# Nanobody design against the acylphosphatase-like protein MJ1331

The target was the acylphosphatase-like protein MJ1331 from Methanocaldococcaceae.

Target sequence: MVASMATTYELRIYGNVECAEFIDKVESLGKLLDVNGVVYVYKDSVRILANFPNEKKRQLFKEIIKDLEDDGGLIKVERIEERDLNTYIEFPNGLNKISTNELKEINKKLDKTISYLENIFNALEKQIKVSEEIRDILKDTFEV

Starting nanobody, numbered sequentially rather than by an antibody scheme: EVQLVESGGGLVQAGGSLRLSCVASGIISSKHVMAWYRQPPGNERDWVATIARSHQDYADSVKGRFTVSRDNAKNTLYLQMNSLEPEDTATYYCWDFNRSIWGQGTLVTVSS

Backbone model:
């Protein structure tokens, strides 16, 4: 197996963090620290797939995220889980919020030998289907 | 509620120095990520420097000439600007990442 010189990381951020304000702060922090990747909501967490410039920036990013809160106490980070994906995913410049469909496109481009990342995308596809069913119900209720 | 107020701008000759201050009306803890931006006349706001915990980072155009620092006891962020050049002419803004607030800016004019 070819060892990677640079790898992509997954972060899972738990707490009271699913609001747009938190996601906006994560995107802005990525720009400040030269982090490239994607951020999305999945289950009870905010998740990030990202390339960091170096280990110090990765640790700094996590420390800053861990300390985020607003004056009203609506944002609270309780814990961050981190995993080295042992592969490299190329991302456009910046840390950007993505949709369910964009996650599917990323999953198709990944090396098929990386079963860990495949498990993540498969679990995310399940949540996407539930979200689409909820959206369809809401459409039928409010648009007619 | 919390406000950021920049000061220290003015007219300076090329090669000169200025020290900008940004005073916050609330607490700026060591956990806050703070930054300086600048907006040259007729242009968009450009990043200048960031301070986050013990780390500082600078735009290439100001490396070696500018130094960002802070005094958390005084809720103050500083930008020491040395070897100023005419292209440094801009309105300089302080930014608190954690609160997502901007100061109103201080004008720096560097004459040749």
């Amino acid at each position: 197996m070819v060892a990677s010189m640079a790898t992509t990381y997954e972060l899972r951020i738990y707490g009271n963090v699913e609001c747009a304000e938190f996601i906006d702060k994560v995107e802005s922090l990525g720009k400040l620290l030269d982090v490239n990747g994607v951020v999305y909501v999945y289950k009870d967490s905010v998740r990030i797939l990202a390339n960091f410039p170096n280990e110090k920036k990765r640790q700094l990013f996590k420390e800053i995220i861990k300390d985020l809160e607003d004056d009203g106490g609506l944002i609270k980070v309780e814990r961050i889980e981190e995993r080295d994906l042992n592969t490299y995913i190329e991302f456009p410049n910046g840390l950007n919020k993505i949709s369910t469909n964009e996650l599917k496109e990323i999953n198709k481009k990944l090396d098929k030998t990386i079963s860990y990342l495949e498990n993540i995308f498969n679990a995310l596809e399940k949540q996407i289907k539930v979200s689409e069913e909820i959206r369809d119900i809401l459409k039928d209720t409010f648009e007619v | 509620e919390v406000q950021l107020v920049e000061s220290g701008g003015g007219l300076v000759q090329a090669g000169g120095s200025l020290r900008l201050s940004c005073v916050a009306s609330g607490i700026i803890s060591s956990k806050h990520v703070m930054a300086w931006y600048r907006q040259p006349p007729g242009n968009e706001r450009d990043w200048v420097a960031t301070i986050a915990r013990s780390h500082q980072d600078y735009a290439d155009s100001v490396k070696g000439r500018f130094t960002v620092s802070r005094d958390n006891a005084k809720n103050t962020l500083y930008l020491q600007m040395n070897s100023l050049e005419p292209e440094d002419t801009a309105t300089y803004y302080c930014w608190d990442f954690n609160r997502s607030i901007w100061g109103q800016g201080t004008l720096v004019t560097v004459s040749s």

All structures and binding effects described here were computed, not observed in experiments.

Trial 1. Ala52→Asp, Arg53→Asn, His55→Tyr and Asn98→Asp in the binder were predicted to lower affinity greatly relative to the starting design, which served as the reference. Ala52, Arg53 and His55 of CDR2 had rested on target Leu60, with Arg53 also forming salt bridges to target Glu63 and Asp67. In CDR3, the Asn98 backbone had hydrogen-bonded to target Lys25. The variant could not be placed reliably, so no single substitution could be blamed.

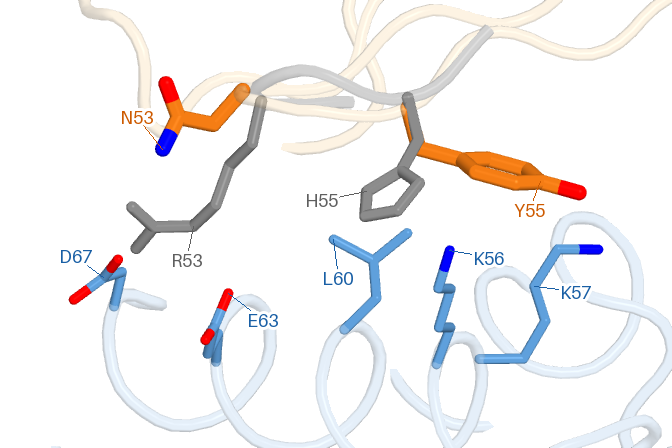
His55→Tyr and Arg53→Asn laid onto the earlier pose near target Leu60, Glu63 and Asp67, with old side chains gray, new ones orange and target residues blue. Dashes in these pictures mark polar contacts in a single prediction; the discussion ignores those that don't recur across predictions.

Trial 2. Asp57→Tyr likely made the binder much looser than the reference. This CDR2 aspartate had formed a salt bridge with target Lys57 while lying near the like charge of target Asp34. A neutral tyrosine would remove both attraction and repulsion, but no dependable pose emerged to show the consequences.

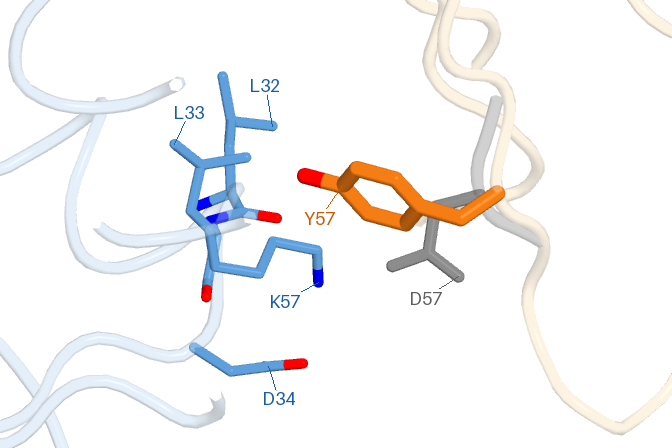
Asp57→Tyr laid onto the earlier pose near target Leu32, Leu33, Asp34 and Lys57.

Trial 3. The predicted binding outcome for Val33→Pro, compared with the reference, was a gain. Both side chains packed against target Ile64 from CDR1, so the differences lay elsewhere. Binder Ala52 moved from target Leu60 to Ile64, and Arg53 left Leu60 and packed on Asp67. The binder's Ser54 backbone gained a hydrogen bond to target Glu63, and its Asp57 no longer lay near target Asp34. Proline restricts the backbone and may have favored this seating. The variant became the reference.

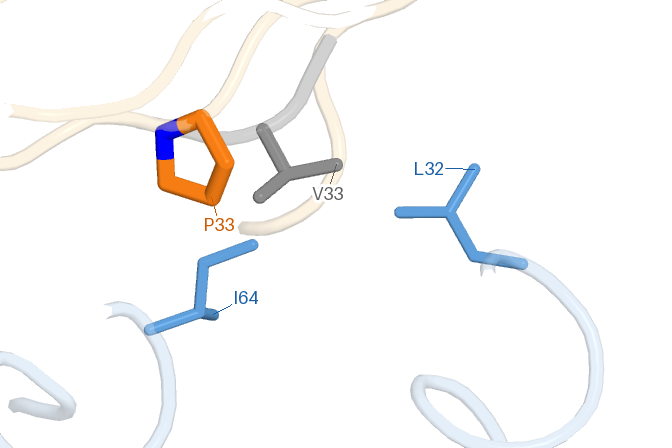
Val33→Pro beside target Leu32 and Ile64.

Trial 4. Next to the reference, the Arg53→Ser variant was predicted to bind far worse. Arginine had lain against target Glu63 and Asp67, with a backbone hydrogen bond to the first and a salt bridge to the second. Serine offered only a hydrogen bond to Glu63. In this pose, the acidic patch apparently needed arginine's reach and positive charge.

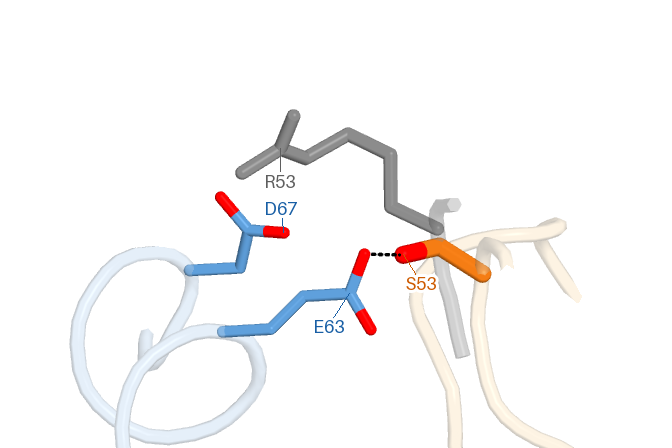
Arg53→Ser beside target Glu63 and Asp67.

Trial 5. Arg53→Asn, His55→Tyr, Asp57→Arg and Phe97→Val were expected to lower affinity sharply. No trustworthy pose was found. The substitutions removed the binder's charged partners for target Asp67 and Lys57, and replaced a histidine that had hydrogen-bonded to target Glu63. They also shrank the CDR3 side chain that had covered target Ser28, Leu29, Leu32 and Ile64. Any of these could have contributed.

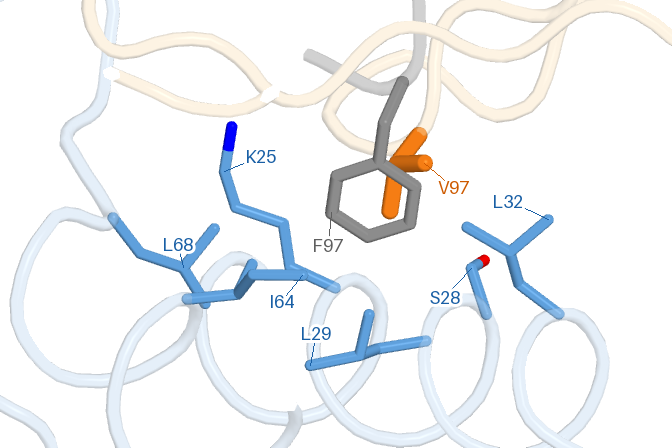
Phe97→Val with target Lys25, Ser28, Leu29, Leu32, Ile64 and Leu68.

Trial 6. Ala52→Tyr, Arg53→Asn, His55→Asn and Gln56→Trp likely made the binder far looser than the reference. In CDR2, Ala52 had fitted against target Ile64, Arg53 and His55 had engaged Glu63, and Gln56 had only grazed Lys56. Added bulk and the loss of arginine were plausible causes, but the complex was too uncertain to tell.

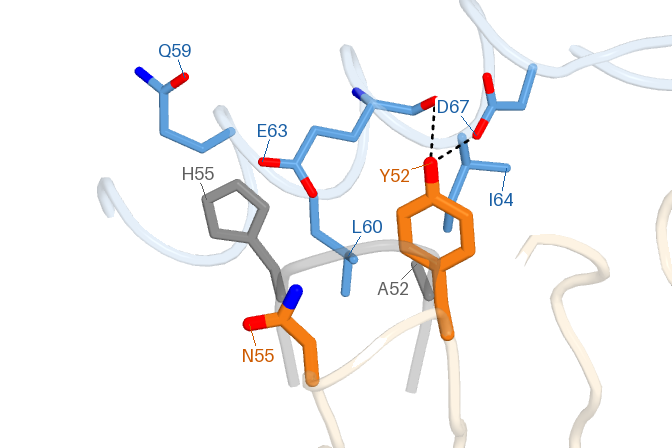
Ala52→Tyr and His55→Asn near target Gln59, Leu60, Glu63, Ile64 and Asp67.

Trial 7. The predicted outcome for Asp57→Tyr, now tried with Pro33 in the reference, was a loss. Aspartate had packed on target Lys56 and paired with Lys57, whereas tyrosine packed on Leu60 and hydrogen-bonded to Glu63. Binder Tyr37, Thr50 and Ala52 found new contacts, but Lys31, Ala52 and Arg53 lost their packing on target Asp67, Ile64 and Glu63, respectively. The gains apparently did not repay these losses and the missing salt bridge.

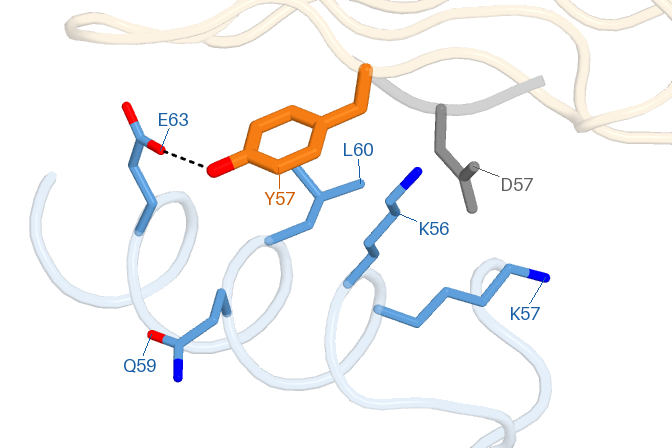
Asp57→Tyr with target Lys56, Lys57, Gln59, Leu60 and Glu63.

Trial 8. Next to the reference, the variant with Lys31→Ala, Ser54→Lys, Asp57→Glu and Phe97→Ser was predicted to bind much worse. Binder Lys31 had rested on target Asp67, and Ser54 had hydrogen-bonded to Glu63. Glutamate preserved the charge at binder position 57, but a small polar serine at 97 would cover the target's leucines poorly. Without a credible pose, that explanation remained a guess.

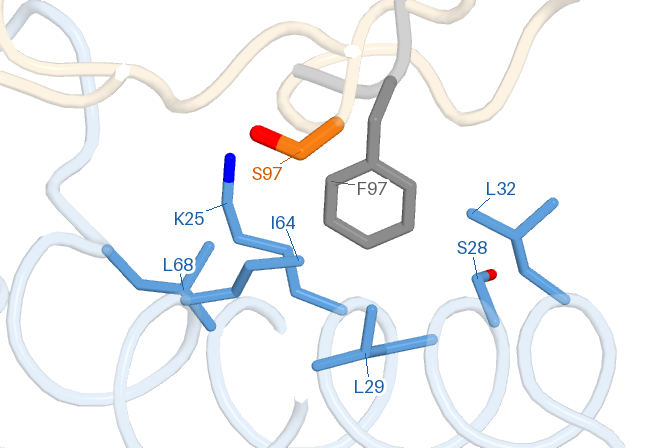
Phe97→Ser with target Lys25, Ser28, Leu29, Leu32, Ile64 and Leu68.

Trial 9. Ser54→Asp in the binder was expected to lower affinity. Serine had hydrogen-bonded to target Glu63 through both backbone and side chain, while aspartate made no lasting contact, perhaps because the carboxylates repelled each other. Neighboring His55 also lost its backbone bond to Glu63. New CDR1 contacts, including those from binder His32 to target Asp67 and Glu69, apparently did not compensate.

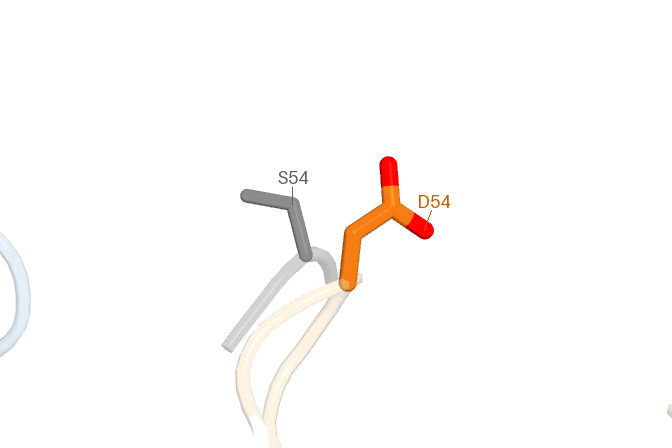
Ser54→Asp with the old binder laid onto the new pose and no target residue close enough to be drawn.

Trial 10. His55→Tyr likely made the binder much looser than the reference. Histidine had packed on target Gln59 and Leu60 and hydrogen-bonded to Glu63. The binder shifted, and tyrosine lay against target Leu33, Lys57 and Leu60, hydrogen-bonding to Lys57. Binder Arg53 also lost its packing on Glu63, so a weakened hold on that glutamate may explain the loss.

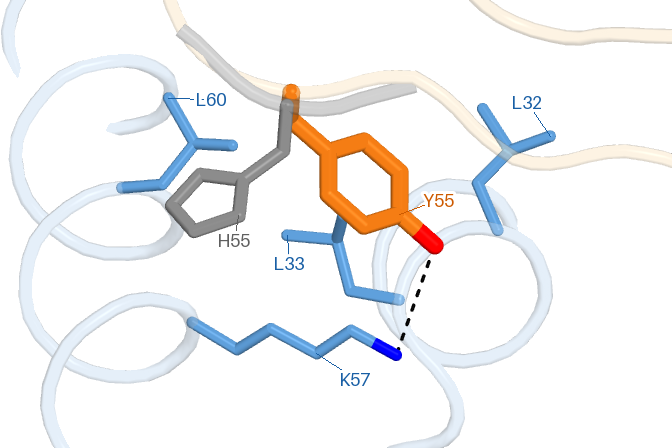
His55→Tyr near target Leu32, Leu33, Lys57 and Leu60, with the old binder laid onto the new pose.

Trial 11. The predicted outcome for Pro33→Arg, Gln56→Gly, Asp57→Phe and Phe97→His, compared with the reference, was a large loss. Binder Pro33 and Phe97 had both packed on target Ile64, and their more polar replacements would suit that hydrophobic surface less well. The salt bridge to target Lys57 was also forfeited. The variant had no convincing pose, and these effects could not be separated.

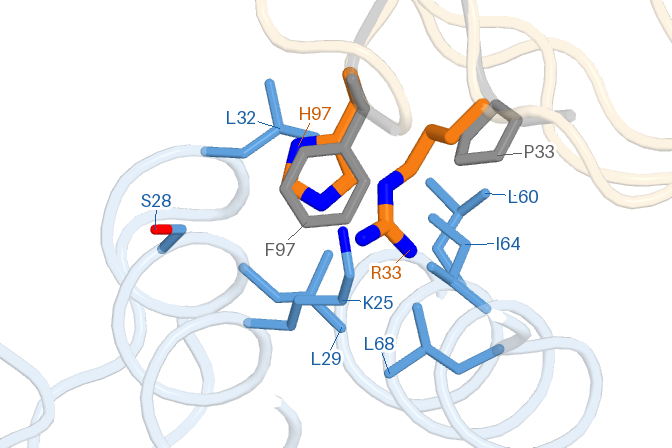
Phe97→His and Pro33→Arg laid onto the earlier pose near target Leu29, Leu32, Leu60 and Ile64.

Trial 12. Next to the reference, the variant with Pro33→Leu, Arg53→Tyr, Ser54→Thr and Asp57→Pro was predicted to bind far worse. It gave up the CDR1 proline and both CDR2 charges that had paired with target Asp67 and Lys57. Its placement was unresolved, leaving open whether leucine could still fit against target Ile64 or threonine bond to Glu63.

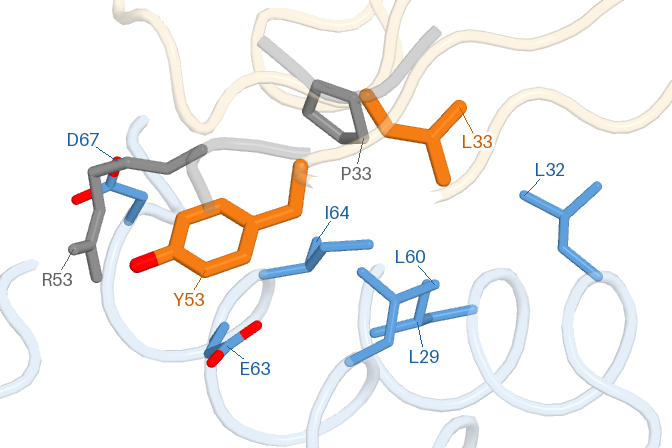
Arg53→Tyr and Pro33→Leu near target Leu32, Leu60, Glu63, Ile64 and Asp67.

Trial 13. Ala52→Gly, Arg53→Ser, His55→Tyr and Asp57→Tyr were expected to raise affinity, and this variant became the reference. The binder shifted, leaving Gly52 just brushing target Asp67, while Ser53 hydrogen-bonded to Asp67 through backbone and side chain. Tyr55 lay on target Leu60, Glu63 and Asp67, bonding to the Glu63 backbone and to Asp67. Tyr57 covered target Lys56, Gln59, Leu60 and Glu63, and framework Tyr37 and Trp47 gained contacts, although Ser54 let go of Glu63. Broad aromatic packing and hydrogen bonds thus replaced the CDR2 salt bridges. The serine and both tyrosines had each been unfavorable alone, so their value seemed to depend on the combination. Glycine may have made room, but it was never tested separately.

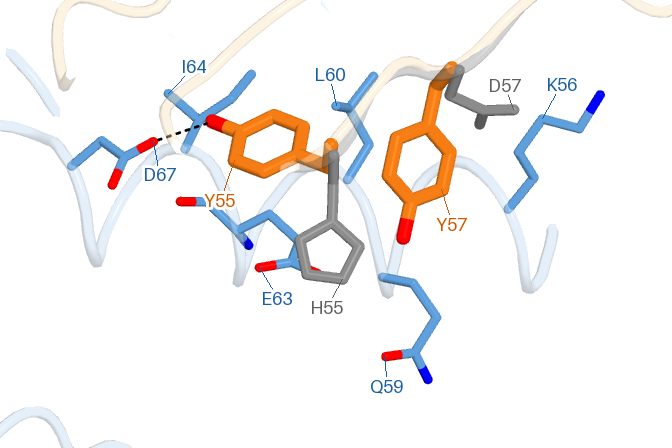
His55→Tyr and Asp57→Tyr near target Lys56, Gln59, Leu60, Glu63 and Asp67, with the old binder laid onto the new pose.

Trial 14. Pro33→Val, Tyr57→Phe and Ser100→Gly likely made the binder looser than the reference. Valine kept proline's contacts with target Ile64 and Asp67, and binder position 100 had no stable contact either way. Phenylalanine, however, settled on target Leu32, Leu33, Leu60 and Ile64 as the pose shifted. Binder Tyr37 lost its bond to the target Leu32 backbone, and Trp47 left target Lys56 and Lys57. Without a hydroxyl, the ring may have preferred the more hydrophobic patch, though reversing the proline could also have mattered.

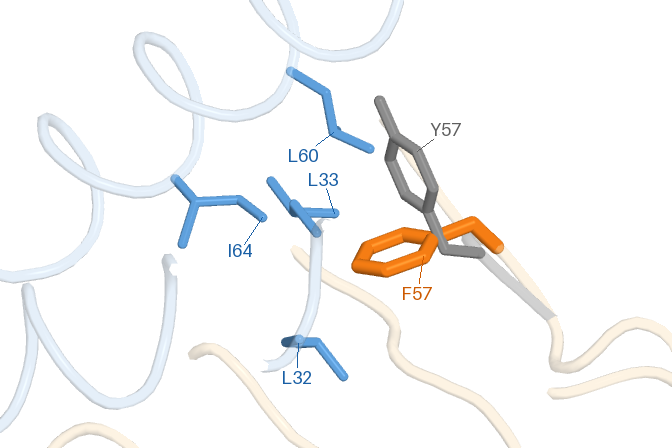
Tyr57→Phe near target Leu32, Leu33, Leu60 and Ile64, with the old binder laid onto the new pose.

Trial 15. The predicted outcome for Ser54→Gly, Gln56→Glu and Trp95→Ile, compared with the reference, was a gain, and all were carried forward. Binder positions 54 and 56 had no persistent target contact before or after. In CDR3, Trp95 had packed on target Leu32, which the smaller isoleucine only skimmed. These contacts did not explain the improvement, and no single substitution could be credited.

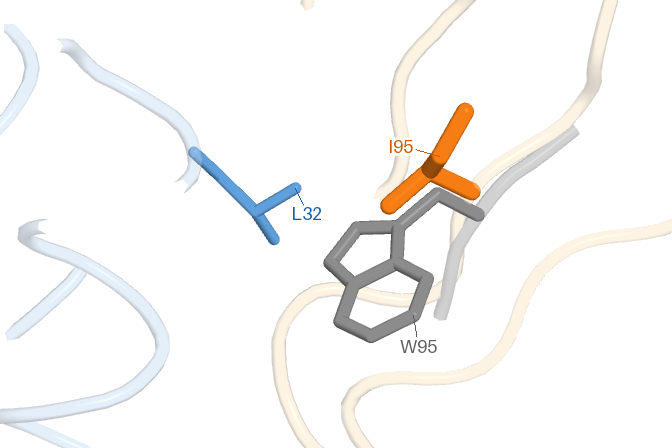
Trp95→Ile beside target Leu32.

Trial 16. Next to the reference, the variant with Gly52→Ala, Tyr55→Lys and Tyr57→Gly was predicted to bind far worse. Alanine, like glycine, only brushed target Asp67. Lysine formed a salt bridge with target Glu63 but lost the packing and hydrogen bonds of Tyr55, while Gly57 left the surface from target Lys56 to Glu63 without its aromatic cover. The new charge pair apparently could not replace the rings.

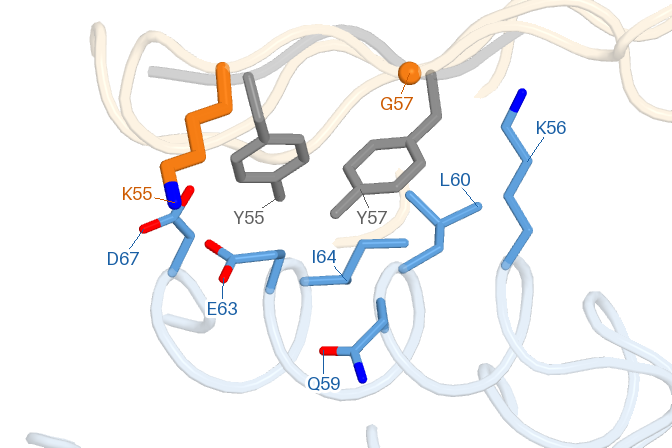
Tyr55→Lys and Tyr57→Gly near target Lys56, Gln59, Leu60, Glu63, Ile64 and Asp67.

The best design came from trial 15. It had a confidently modelled interface and was predicted to bind far better than the start. It carried Val33→Pro, Ala52→Gly, Arg53→Ser, Ser54→Gly, His55→Tyr, Gln56→Glu, Asp57→Tyr and Trp95→Ile.

Final nanobody: EVQLVESGGGLVQAGGSLRLSCVASGIISSKHPMAWYRQPPGNERDWVATIGSGYEYYADSVKGRFTVSRDNAKNTLYLQMNSLEPEDTATYYCIDFNRSIWGQGTLVTVSS

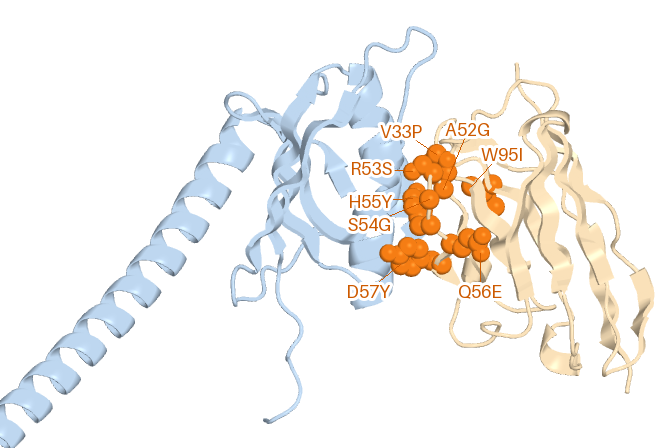
The whole final complex, with the target pale blue, the binder pale orange and side chains that differ from the start as orange spheres.

The predictions favored a binder that covered the target's helical face with nonpolar and aromatic side chains. Binder Pro33, the only substitution shown to help on its own, packed on target Ile64 and Asp67, while Phe97 covered Leu29, Leu32 and Ile64. Tyrosines at binder positions 55 and 57 lay along the stretch from target Lys56 to Asp67, with Ser53 and Tyr55 supplying hydrogen bonds to Asp67. The framework contributed too: Trp47 packed on target Lys56, Lys57 and Leu60, Tyr37 bonded to the Leu32 backbone, and Asp60 paired with Lys56. At the edge, binder Ser29, Asn98 and Ser100 offered polar contacts to target Glu69, Lys25 and Ser28.

The predictions argued against placing an aspartate at binder position 54 next to target Glu63, and against giving up the paired tyrosines. Every variant that replaced Phe97 also fared poorly, though always alongside other substitutions. Above all, they favored treating CDR2 as a unit: Ser53, Tyr55 and Tyr57 were each unfavorable alone, yet favorable when introduced together with Gly52.